# Side-chain changes in an antibody Fv directed at a CBM20 domain

The target is the CBM20 domain of putative glycerophosphocholine phosphodiesterase GPCPD1 homolog 1 from Caenorhabditis elegans: MDQDYKAHFKVFCSEVREWEKIHVVGSLPVLGEWNPRKSFPLTKSTDEENTFHAIVSVPSSIKEFNFRYIRVMYLDPSENNTSEPIMVLSKWETFNNARTCLIGVESQDGVARKNITDQFGS

The starting binder is an antibody Fv: VH: QVQLVQSGAEVKKPGSSVKVSCKASGYSFTRHAINWVRQAPGQGLEYLGIIYPGPGGINYNEKFKGRVTITADKSTSTAYMELSSLRSEDTAVYYCARSDITDDGILNPGDVWGQGTMVTVSS VL: DVVMTQSPLSLPVTLGQPASISCRSSQSLLDSLGINDLYWFQQRPGQSPRRLIYQASNRDSGVPDRFSGSGSGTDFTLKISRVEAEDVGVYYCMQYLEHPATFGQGTKLEIK

A model of the two together, with the target as the first chain:
Amino acid sequence: MDQDYKAHFKVFCSEVREWEKIHVVGSLPVLGEWNPRKSFPLTKSTDEENTFHAIVSVPSSIKEFNFRYIRVMYLDPSENNTSEPIMVLSKWETFNNARTCLIGVESQDGVARKNITDQFGS
Amino acid sequence: QVQLVQSGAEVKKPGSSVKVSCKASGYSFTRHAINWVRQAPGQGLEYLGIIYPGPGGINYNEKFKGRVTITADKSTSTAYMELSSLRSEDTAVYYCARSDITDDGILNPGDVWGQGTMVTVSS
Amino acid sequence: DVVMTQSPLSLPVTLGQPASISCRSSQSLLDSLGINDLYWFQQRPGQSPRRLIYQASNRDSGVPDRFSGSGSGTDFTLKISRVEAEDVGVYYCMQYLEHPATFGQGTKLEIK
């Protein structure tokens, strides 16, 4: 099996509410196959305001995948909850088409890495 | 059985405030959302806002920003809507309505409604 | 705000005949999953609204199968295949995609 490469997502979003989180959802299984409940969580940056990051391993066989950023929330955030967390979609980024990541173009980095930098909704 | 039971009818003078309660029973209050909607006599439905009691989130219709306050008390499973600086055009039936979630992760409004609270504003 | 426009606003119908109510939105209600955040409510005289249809085409539990919803994007329809006396009331469409949520003006269904 070929090595995975690392897709580095970085998105700016000033509209996120204090009870919301930013996730990425997309065509790949690791991105939930467009199911918001299986989306991949982003982490808020400590260094850059309103900036969110994720690193996702993508099989080297994948040449192209599609994705969007979403705002989500947990309706029942209890720590002692023995039932499955209830995550709901708050808002899709407003955008006519899903974003496309093209992979398989030779990168200068020699490491299987792809940097993706976006602004939520644009 | 899932129920939303609202407080009784109110008659108010212009310039005063009203606080309508919506007591939930038969379900986990923090696992759902509550919308507030009003209907003036003979008129259509108008959205006021939503509260998510679990995470504590609130979104208001900007038309009412500054006059409407939506709150919830998790210990009593009760949502509240308070409308201040009342005017005659605020005369309406005020409803609370639950949102439920489907398997796709989407919140869907109005699967259960309260009985409505008539608020009459007259001098 | 998303504007929801219903047609007709008044709908007199003979018992047993079909009825159709149109709802149009000022922007697409289709999300990235192909799901329309469009809802239909019935309000019988003197009662609270009752949800009939969620996500444009899904009938709620306990709603008779003579009610059906269709459409996508900006153009939606509620159909009643055979109108019964109990169907008298006002029908509202609602979008829940964009905050604030908004309703159509309502369609008053009456028996001729």

The site spans strand residues of the target, including Arg68, Met73, Val88, Leu89, Lys91 and Trp92, and loop residues, including Arg17, Arg37, Leu75 and Asp76. Initially, heavy-chain CDR-H1 and CDR-H2 meet the region around target Leu75, CDR-H3 lies against target Val88 and Leu89, and light-chain CDR-L1 gathers around target Trp92.

Numbering is sequential along each chain and follows no antibody scheme. All structures and effects on binding are computed rather than measured. Each candidate is made from, and compared with, the running best, which begins as the starting binder.

## Heavy-chain Asp103Trp and light-chain Asp31Tyr

With heavy-chain Asp103Trp and light-chain Asp31Tyr in place, the binder is predicted to roughly match the running best, and neither change is kept. The tryptophan, like the aspartate before it, only grazes target Arg37. Light-chain Tyr31 gives up a hydrogen bond to target Trp92 but stays against it and reaches Leu89, possibly an even trade.

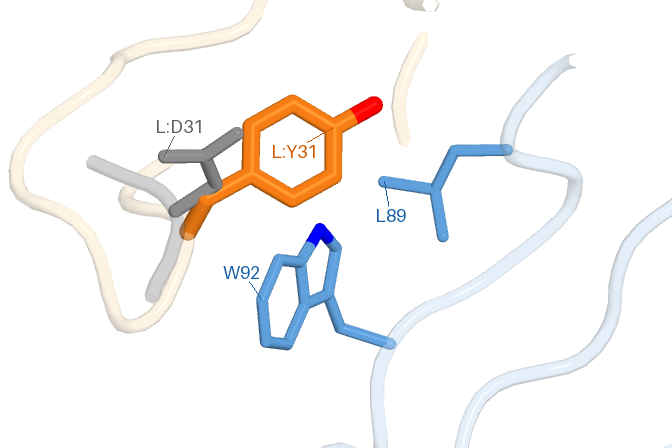
Light-chain Asp31Tyr, with the old side chain in gray, the new one in orange, and target Leu89 and Trp92 in blue. The close-ups each come from a single predicted structure, whose polar contacts are dashed; only those that persist from model to model count as bonds in the text.

## Heavy-chain Thr102Asp

Grafting heavy-chain Thr102Asp onto the running best leaves its modelled grip essentially unchanged, so threonine stays. A glancing contact with target Arg37 becomes a backbone hydrogen bond, but the new charge forms no salt bridge, and heavy-chain Arg31 loses its own with target Asp76.

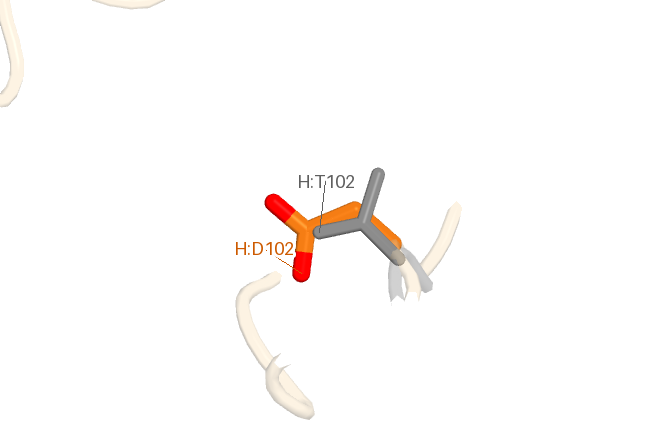
Heavy-chain Thr102Asp, with no target residue close enough to be drawn.

## Heavy-chain Thr30Asn and Arg31Met

Assuming the binder acquires heavy-chain Thr30Asn and Arg31Met, the complex is expected to be less stable, and the pair is dropped. Asparagine hydrogen-bonds to the backbone of target Pro77, and methionine adds contact with target Leu75 and Pro77. These gains may not repay the loss of the arginine's salt bridge to target Asp76.

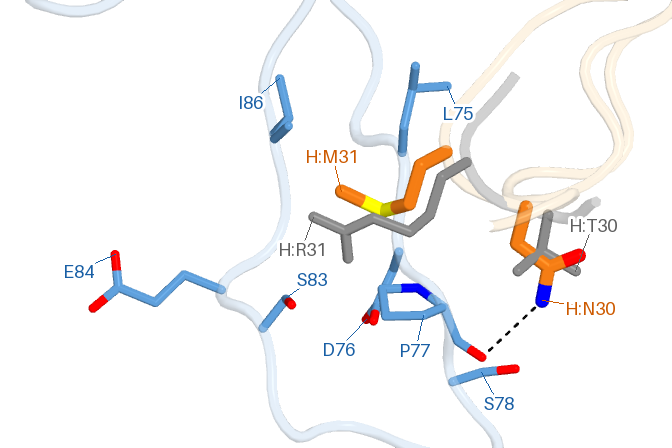
Heavy-chain Arg31Met and Thr30Asn beside target Leu75, Asp76, Pro77 and Ile86.

## Heavy-chain Pro55Val and Ile58Thr

Against the target, heavy-chain Pro55Val with Ile58Thr makes for a slightly better predicted binder, which becomes the running best. Valine keeps the proline's contact with target Leu75 and adds Trp19, a suitable partner for a nonpolar side chain. Threonine makes a backbone hydrogen bond to target Arg17, which isoleucine only brushes. Either change could supply the small gain.

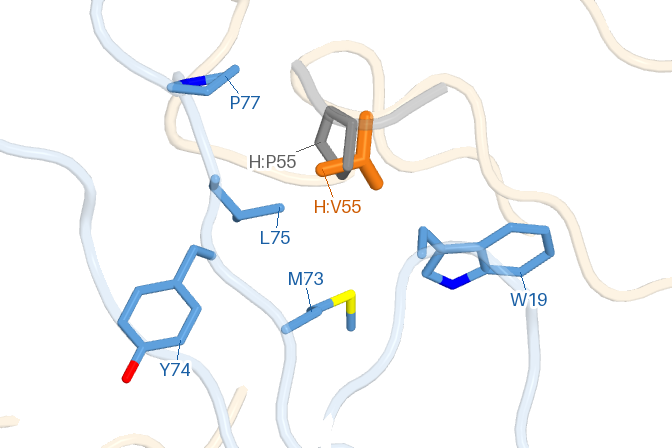
Heavy-chain Pro55Val among target Trp19, Met73, Leu75 and Pro77.

## Heavy-chain Thr30Tyr and Asn59Trp

With heavy-chain Thr30Tyr and Asn59Trp in place, the binder is predicted to underperform the running best, and both are discarded. Tyrosine reaches target Pro77 and Ser78, while tryptophan rests against target Arg17 without the hydrogen bond that asparagine provides. That polar contact may be worth more than the added aromatic surface.

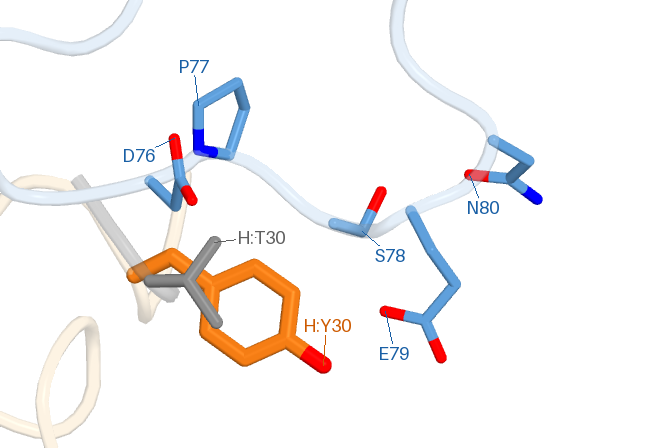
Heavy-chain Thr30Tyr beside target residues Asp76 to Asn80.

## Heavy-chain Gly105Gln

Grafting heavy-chain Gly105Gln onto the running best improves its computed grip, and the change is carried forward. Glycine offers only a backbone-to-backbone hydrogen bond with target Leu89. Glutamine preserves it, lies against target Arg37 and Leu89, and hydrogen-bonds to Arg37 and the backbone of Met87. An amide can both accept and donate hydrogen bonds, which plausibly suits these partners. Elsewhere, heavy-chain Thr30 gains a hydrogen bond to target Asp76, and heavy-chain Arg31 a salt bridge to target Glu79.

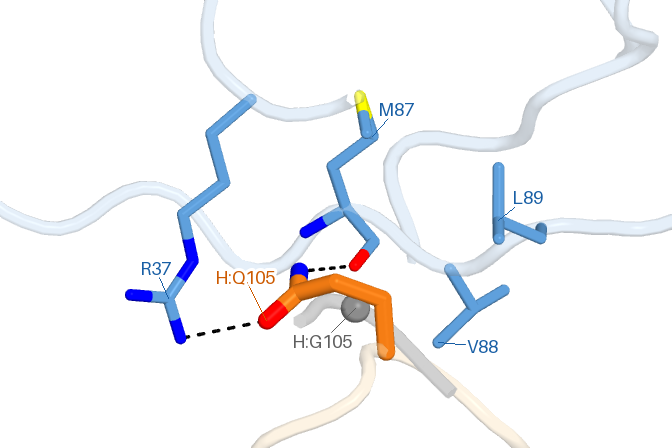
Heavy-chain Gly105Gln with target Arg37, Met87, Val88 and Leu89.

## Heavy-chain Asp104Leu

If the binder acquires heavy-chain Asp104Leu, the complex is predicted to be less stable, so aspartate remains. The aspartate only skims target Leu89, and leucine finds no lasting partner. Heavy-chain Thr30 shifts from target Asp76 to Glu79, but the local contacts do not explain the decline.

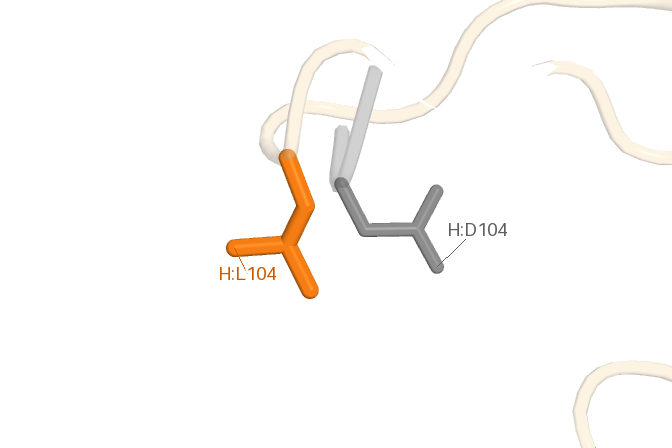
Heavy-chain Asp104Leu, with no target residue near enough to appear.

## Heavy-chain Gln105Gly and Leu107Met

Heavy-chain Gln105Gly with Leu107Met makes for a worse predicted binder and is set aside. Methionine meets target Val88 as leucine does, whereas glycine forfeits the hydrogen bonds to target Arg37 and Met87. Given the effect of adding glutamine alone, its removal is the likelier cause.

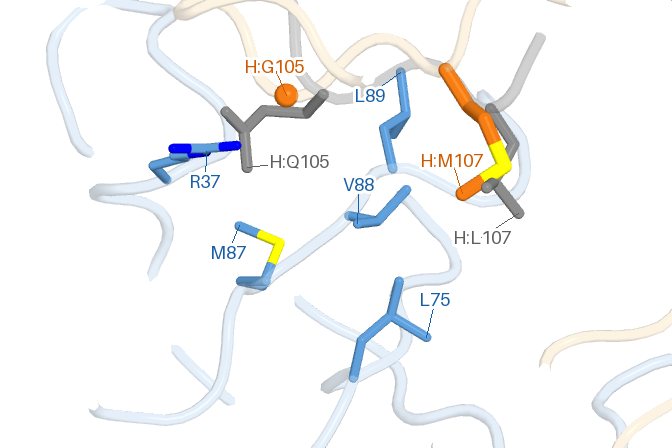
Heavy-chain Gln105Gly and Leu107Met near target Arg37, Leu75, Met87, Val88 and Leu89.

## Heavy-chain Ile101Tyr and Leu107Tyr

With heavy-chain Ile101Tyr and Leu107Tyr in place, predicted binding falls far below that of the running best, which stands. Both tyrosines still touch target Val88, but the isoleucine's contact with target Leu75 disappears. This nonpolar patch may fit aliphatic side chains better than bulky, hydroxyl-bearing rings, although neither change is tested alone.

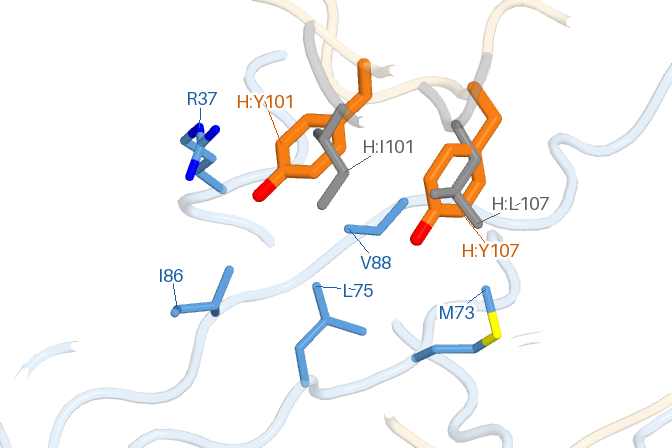
Heavy-chain Ile101Tyr and Leu107Tyr with target Met73, Leu75, Ile86 and Val88.

## Heavy-chain Tyr52Asn

Grafting heavy-chain Tyr52Asn onto the running best greatly loosens its predicted grip, and tyrosine is retained. The ring lies against target Met73 and Leu75, a hydrophobic surface that a short, polar asparagine probably cannot cover. The candidate cannot be placed reliably on the target, so its contacts are unknown.

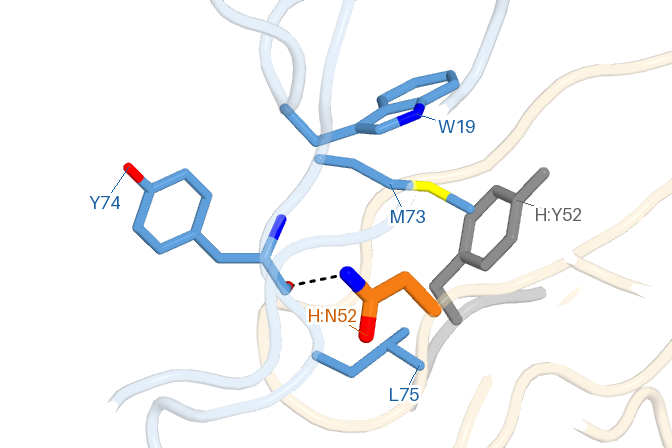
Heavy-chain Tyr52Asn with target Trp19, Met73, Tyr74 and Leu75.

## Heavy-chain Val55Ile and Gln105Leu

Assuming the binder acquires heavy-chain Val55Ile and Gln105Leu, the complex is expected to be about as stable as before, and neither is adopted. Isoleucine reproduces the valine's contacts with target Trp19 and Pro77. Leucine loses the glutamine's side-chain hydrogen bonds but keeps the backbone bond to target Leu89 and nestles against Pro36, Arg37 and Val88. Nonpolar contact may compensate here.

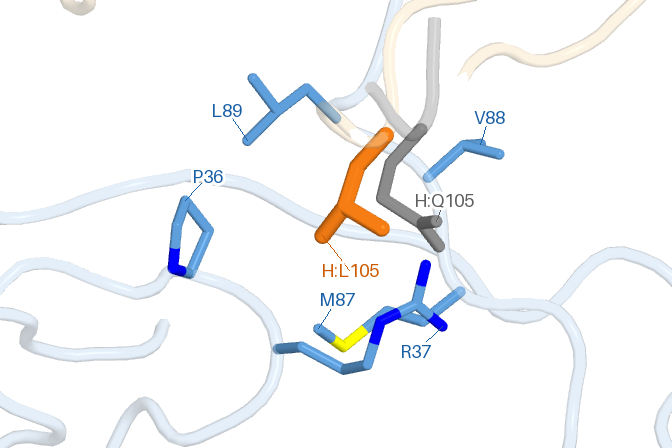
Heavy-chain Gln105Leu beside target Pro36, Arg37, Val88 and Leu89.

## Heavy-chain Gln105Glu and Leu107Thr

Against the target, heavy-chain Gln105Glu with Leu107Thr makes for a far worse predicted binder and is rejected. No dependable arrangement of the complex emerges, so explanations are tentative. Although glutamate might attract target Arg37, it cannot donate the glutamine's hydrogen bond to the Met87 backbone, and threonine offers target Val88 less nonpolar surface than leucine.

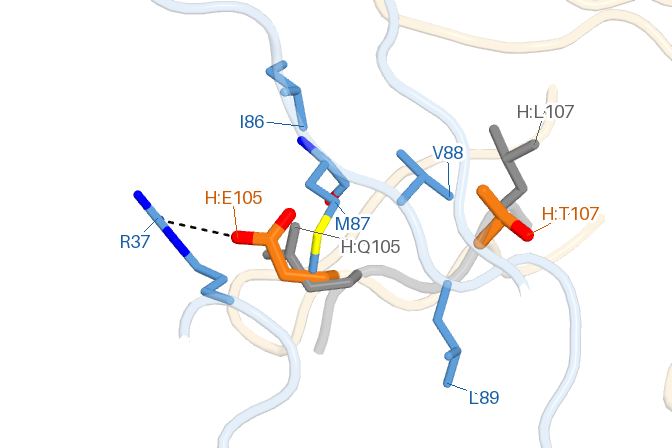
Heavy-chain Gln105Glu and Leu107Thr with target Arg37 and Ile86 to Leu89.

## Heavy-chain Tyr52Glu and light-chain Ser32Gln

With heavy-chain Tyr52Glu and light-chain Ser32Gln in place, the binder is predicted to trail the running best by a wide margin, and both are dropped. Its placement is too uncertain to assign contacts. Losing the ring against target Met73 and Leu75 could again suffice, leaving the effect of replacing the serine beside target Arg68 and Trp92 unresolved.

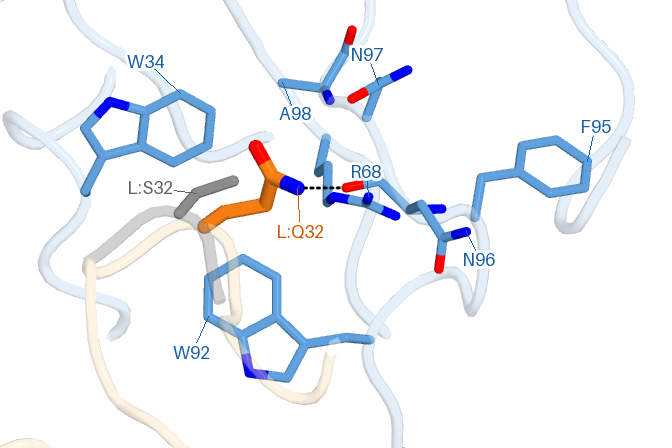
Light-chain Ser32Gln, with the old binder laid onto the new pose, near target Trp34, Arg68, Trp92 and Phe95.

## Heavy-chain Thr58Met and Gln105Met

Grafting heavy-chain Thr58Met and Gln105Met onto the running best loosens its modelled grip, so neither is kept. Heavy-chain Met58 retains the backbone bond to target Arg17. Heavy-chain Met105 spreads over target Pro36, Arg37 and Met87 to Leu89 but lacks the amide's hydrogen bonds. Leucine lacks them too without an evident penalty, so their loss is at most a partial explanation.

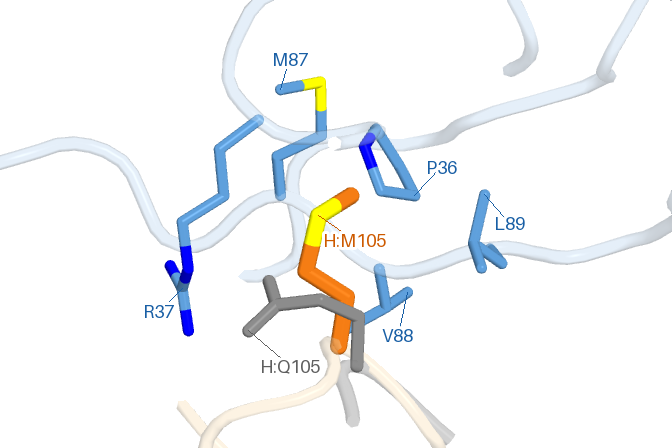
Heavy-chain Gln105Met among target Pro36, Arg37, Met87, Val88 and Leu89.

## Heavy-chain Ser28Thr and light-chain Ser32Pro

If the binder acquires heavy-chain Ser28Thr and light-chain Ser32Pro, the complex is predicted to be more stable, and this candidate becomes the running best. Neither residue at heavy-chain position 28 engages the target consistently. Proline keeps the light-chain serine's contacts with target Arg68 and Trp92 but loses its hydrogen bond to the Glu93 backbone. The contacts do not account for the gain; proline may stiffen CDR-L1, but its contribution is not isolated.

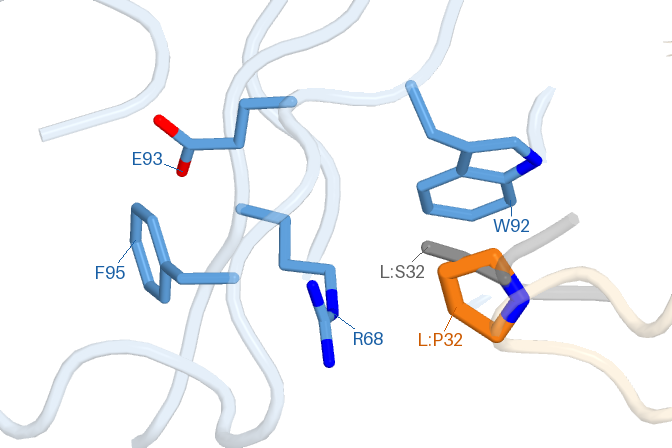
Light-chain Ser32Pro beside target Arg68, Trp92, Glu93 and Phe95.

## Light-chain Asp31Tyr and Pro32Asn

Light-chain Asp31Tyr with Pro32Asn makes for a worse predicted binder and is discarded. Tyrosine touches target Trp92 without the aspartate's hydrogen bond, while asparagine exchanges target Arg68 for Phe95. Because the same tyrosine appears in an earlier, roughly neutral pair, suspicion falls more on losing the proline.

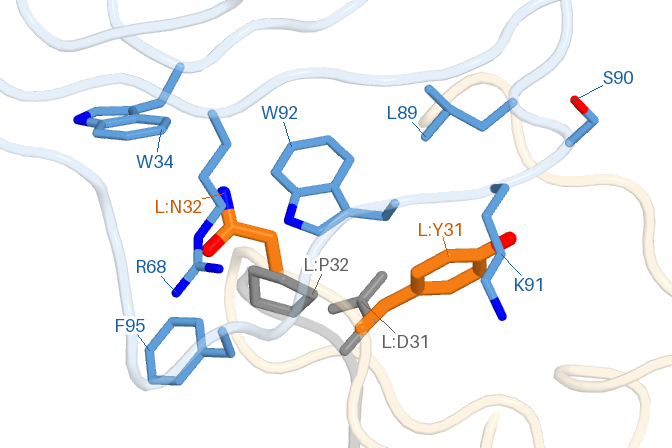
Light-chain Pro32Asn and Asp31Tyr with target Arg68, Leu89, Trp92 and Phe95.

## Heavy-chain Ala33Gly

With heavy-chain Ala33Gly in place, the binder is expected to perform much like the running best, and alanine stays. Neither residue makes persistent contact with the target. Heavy-chain Ile101 loses touch with target Leu75 at no evident cost, suggesting that this contact alone is dispensable.

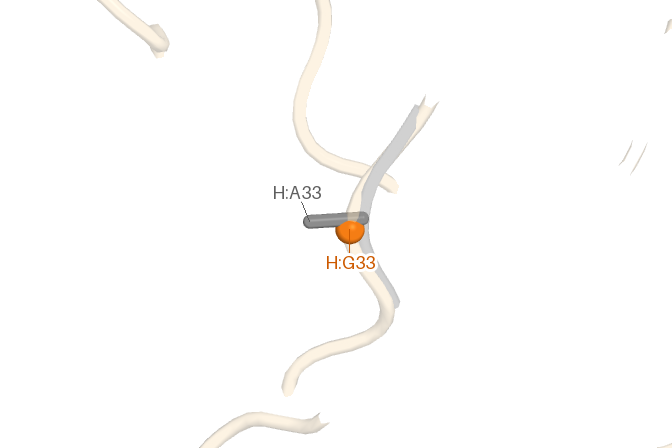
Heavy-chain Ala33Gly, with no target residue within drawing distance.

## The resulting design

The overall best design carries heavy-chain Ser28Thr, Pro55Val, Ile58Thr and Gly105Gln with light-chain Ser32Pro. It is predicted to bind far better than the starting binder, through a confidently modelled interface.

Its sequence is: VH: QVQLVQSGAEVKKPGSSVKVSCKASGYTFTRHAINWVRQAPGQGLEYLGIIYPGVGGTNYNEKFKGRVTITADKSTSTAYMELSSLRSEDTAVYYCARSDITDDQILNPGDVWGQGTMVTVSS VL: DVVMTQSPLSLPVTLGQPASISCRSSQSLLDPLGINDLYWFQQRPGQSPRRLIYQASNRDSGVPDRFSGSGSGTDFTLKISRVEAEDVGVYYCMQYLEHPATFGQGTKLEIK

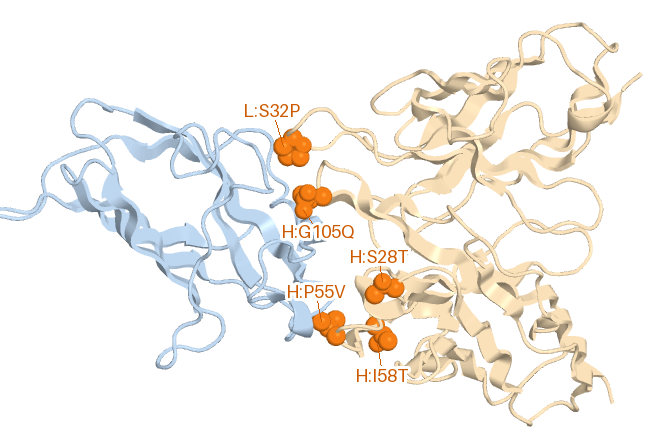
The whole final complex, with the target in pale blue, the binder in pale orange, and side chains that differ from the start as orange spheres.

## What the target wants from a binder

The predictions favor a hydrophobic centre, with heavy-chain Tyr52 over target Met73 and Leu75, and aliphatic heavy-chain Ile101 and Leu107 on target Val88. Beside it, heavy-chain Gln105, the only individually demonstrated gain, bonds to target Arg37 and the backbones of Met87 and Leu89; leucine seems a tolerable alternative. A branched nonpolar residue at heavy-chain position 55 suits target Trp19, and light-chain Asp31, Pro32 and Leu33 form the preferred setting for target Trp92.

The favored design also keeps a polar rim: heavy-chain Thr30 and Arg31 meet target Asp76 and Glu79, heavy-chain Thr58 and Asn59 bond to target Arg17, and light-chain Glu98, never varied, pairs with target Lys91.

The predictions argue most strongly against a smaller polar or acidic residue at heavy-chain position 52, paired tyrosines at heavy-chain 101 and 107, and heavy-chain Glu105 with Thr107. They also disfavor leucine in place of heavy-chain Asp104, and the combinations that trade the polar bonds of heavy-chain Arg31 or Asn59 for hydrophobic contact.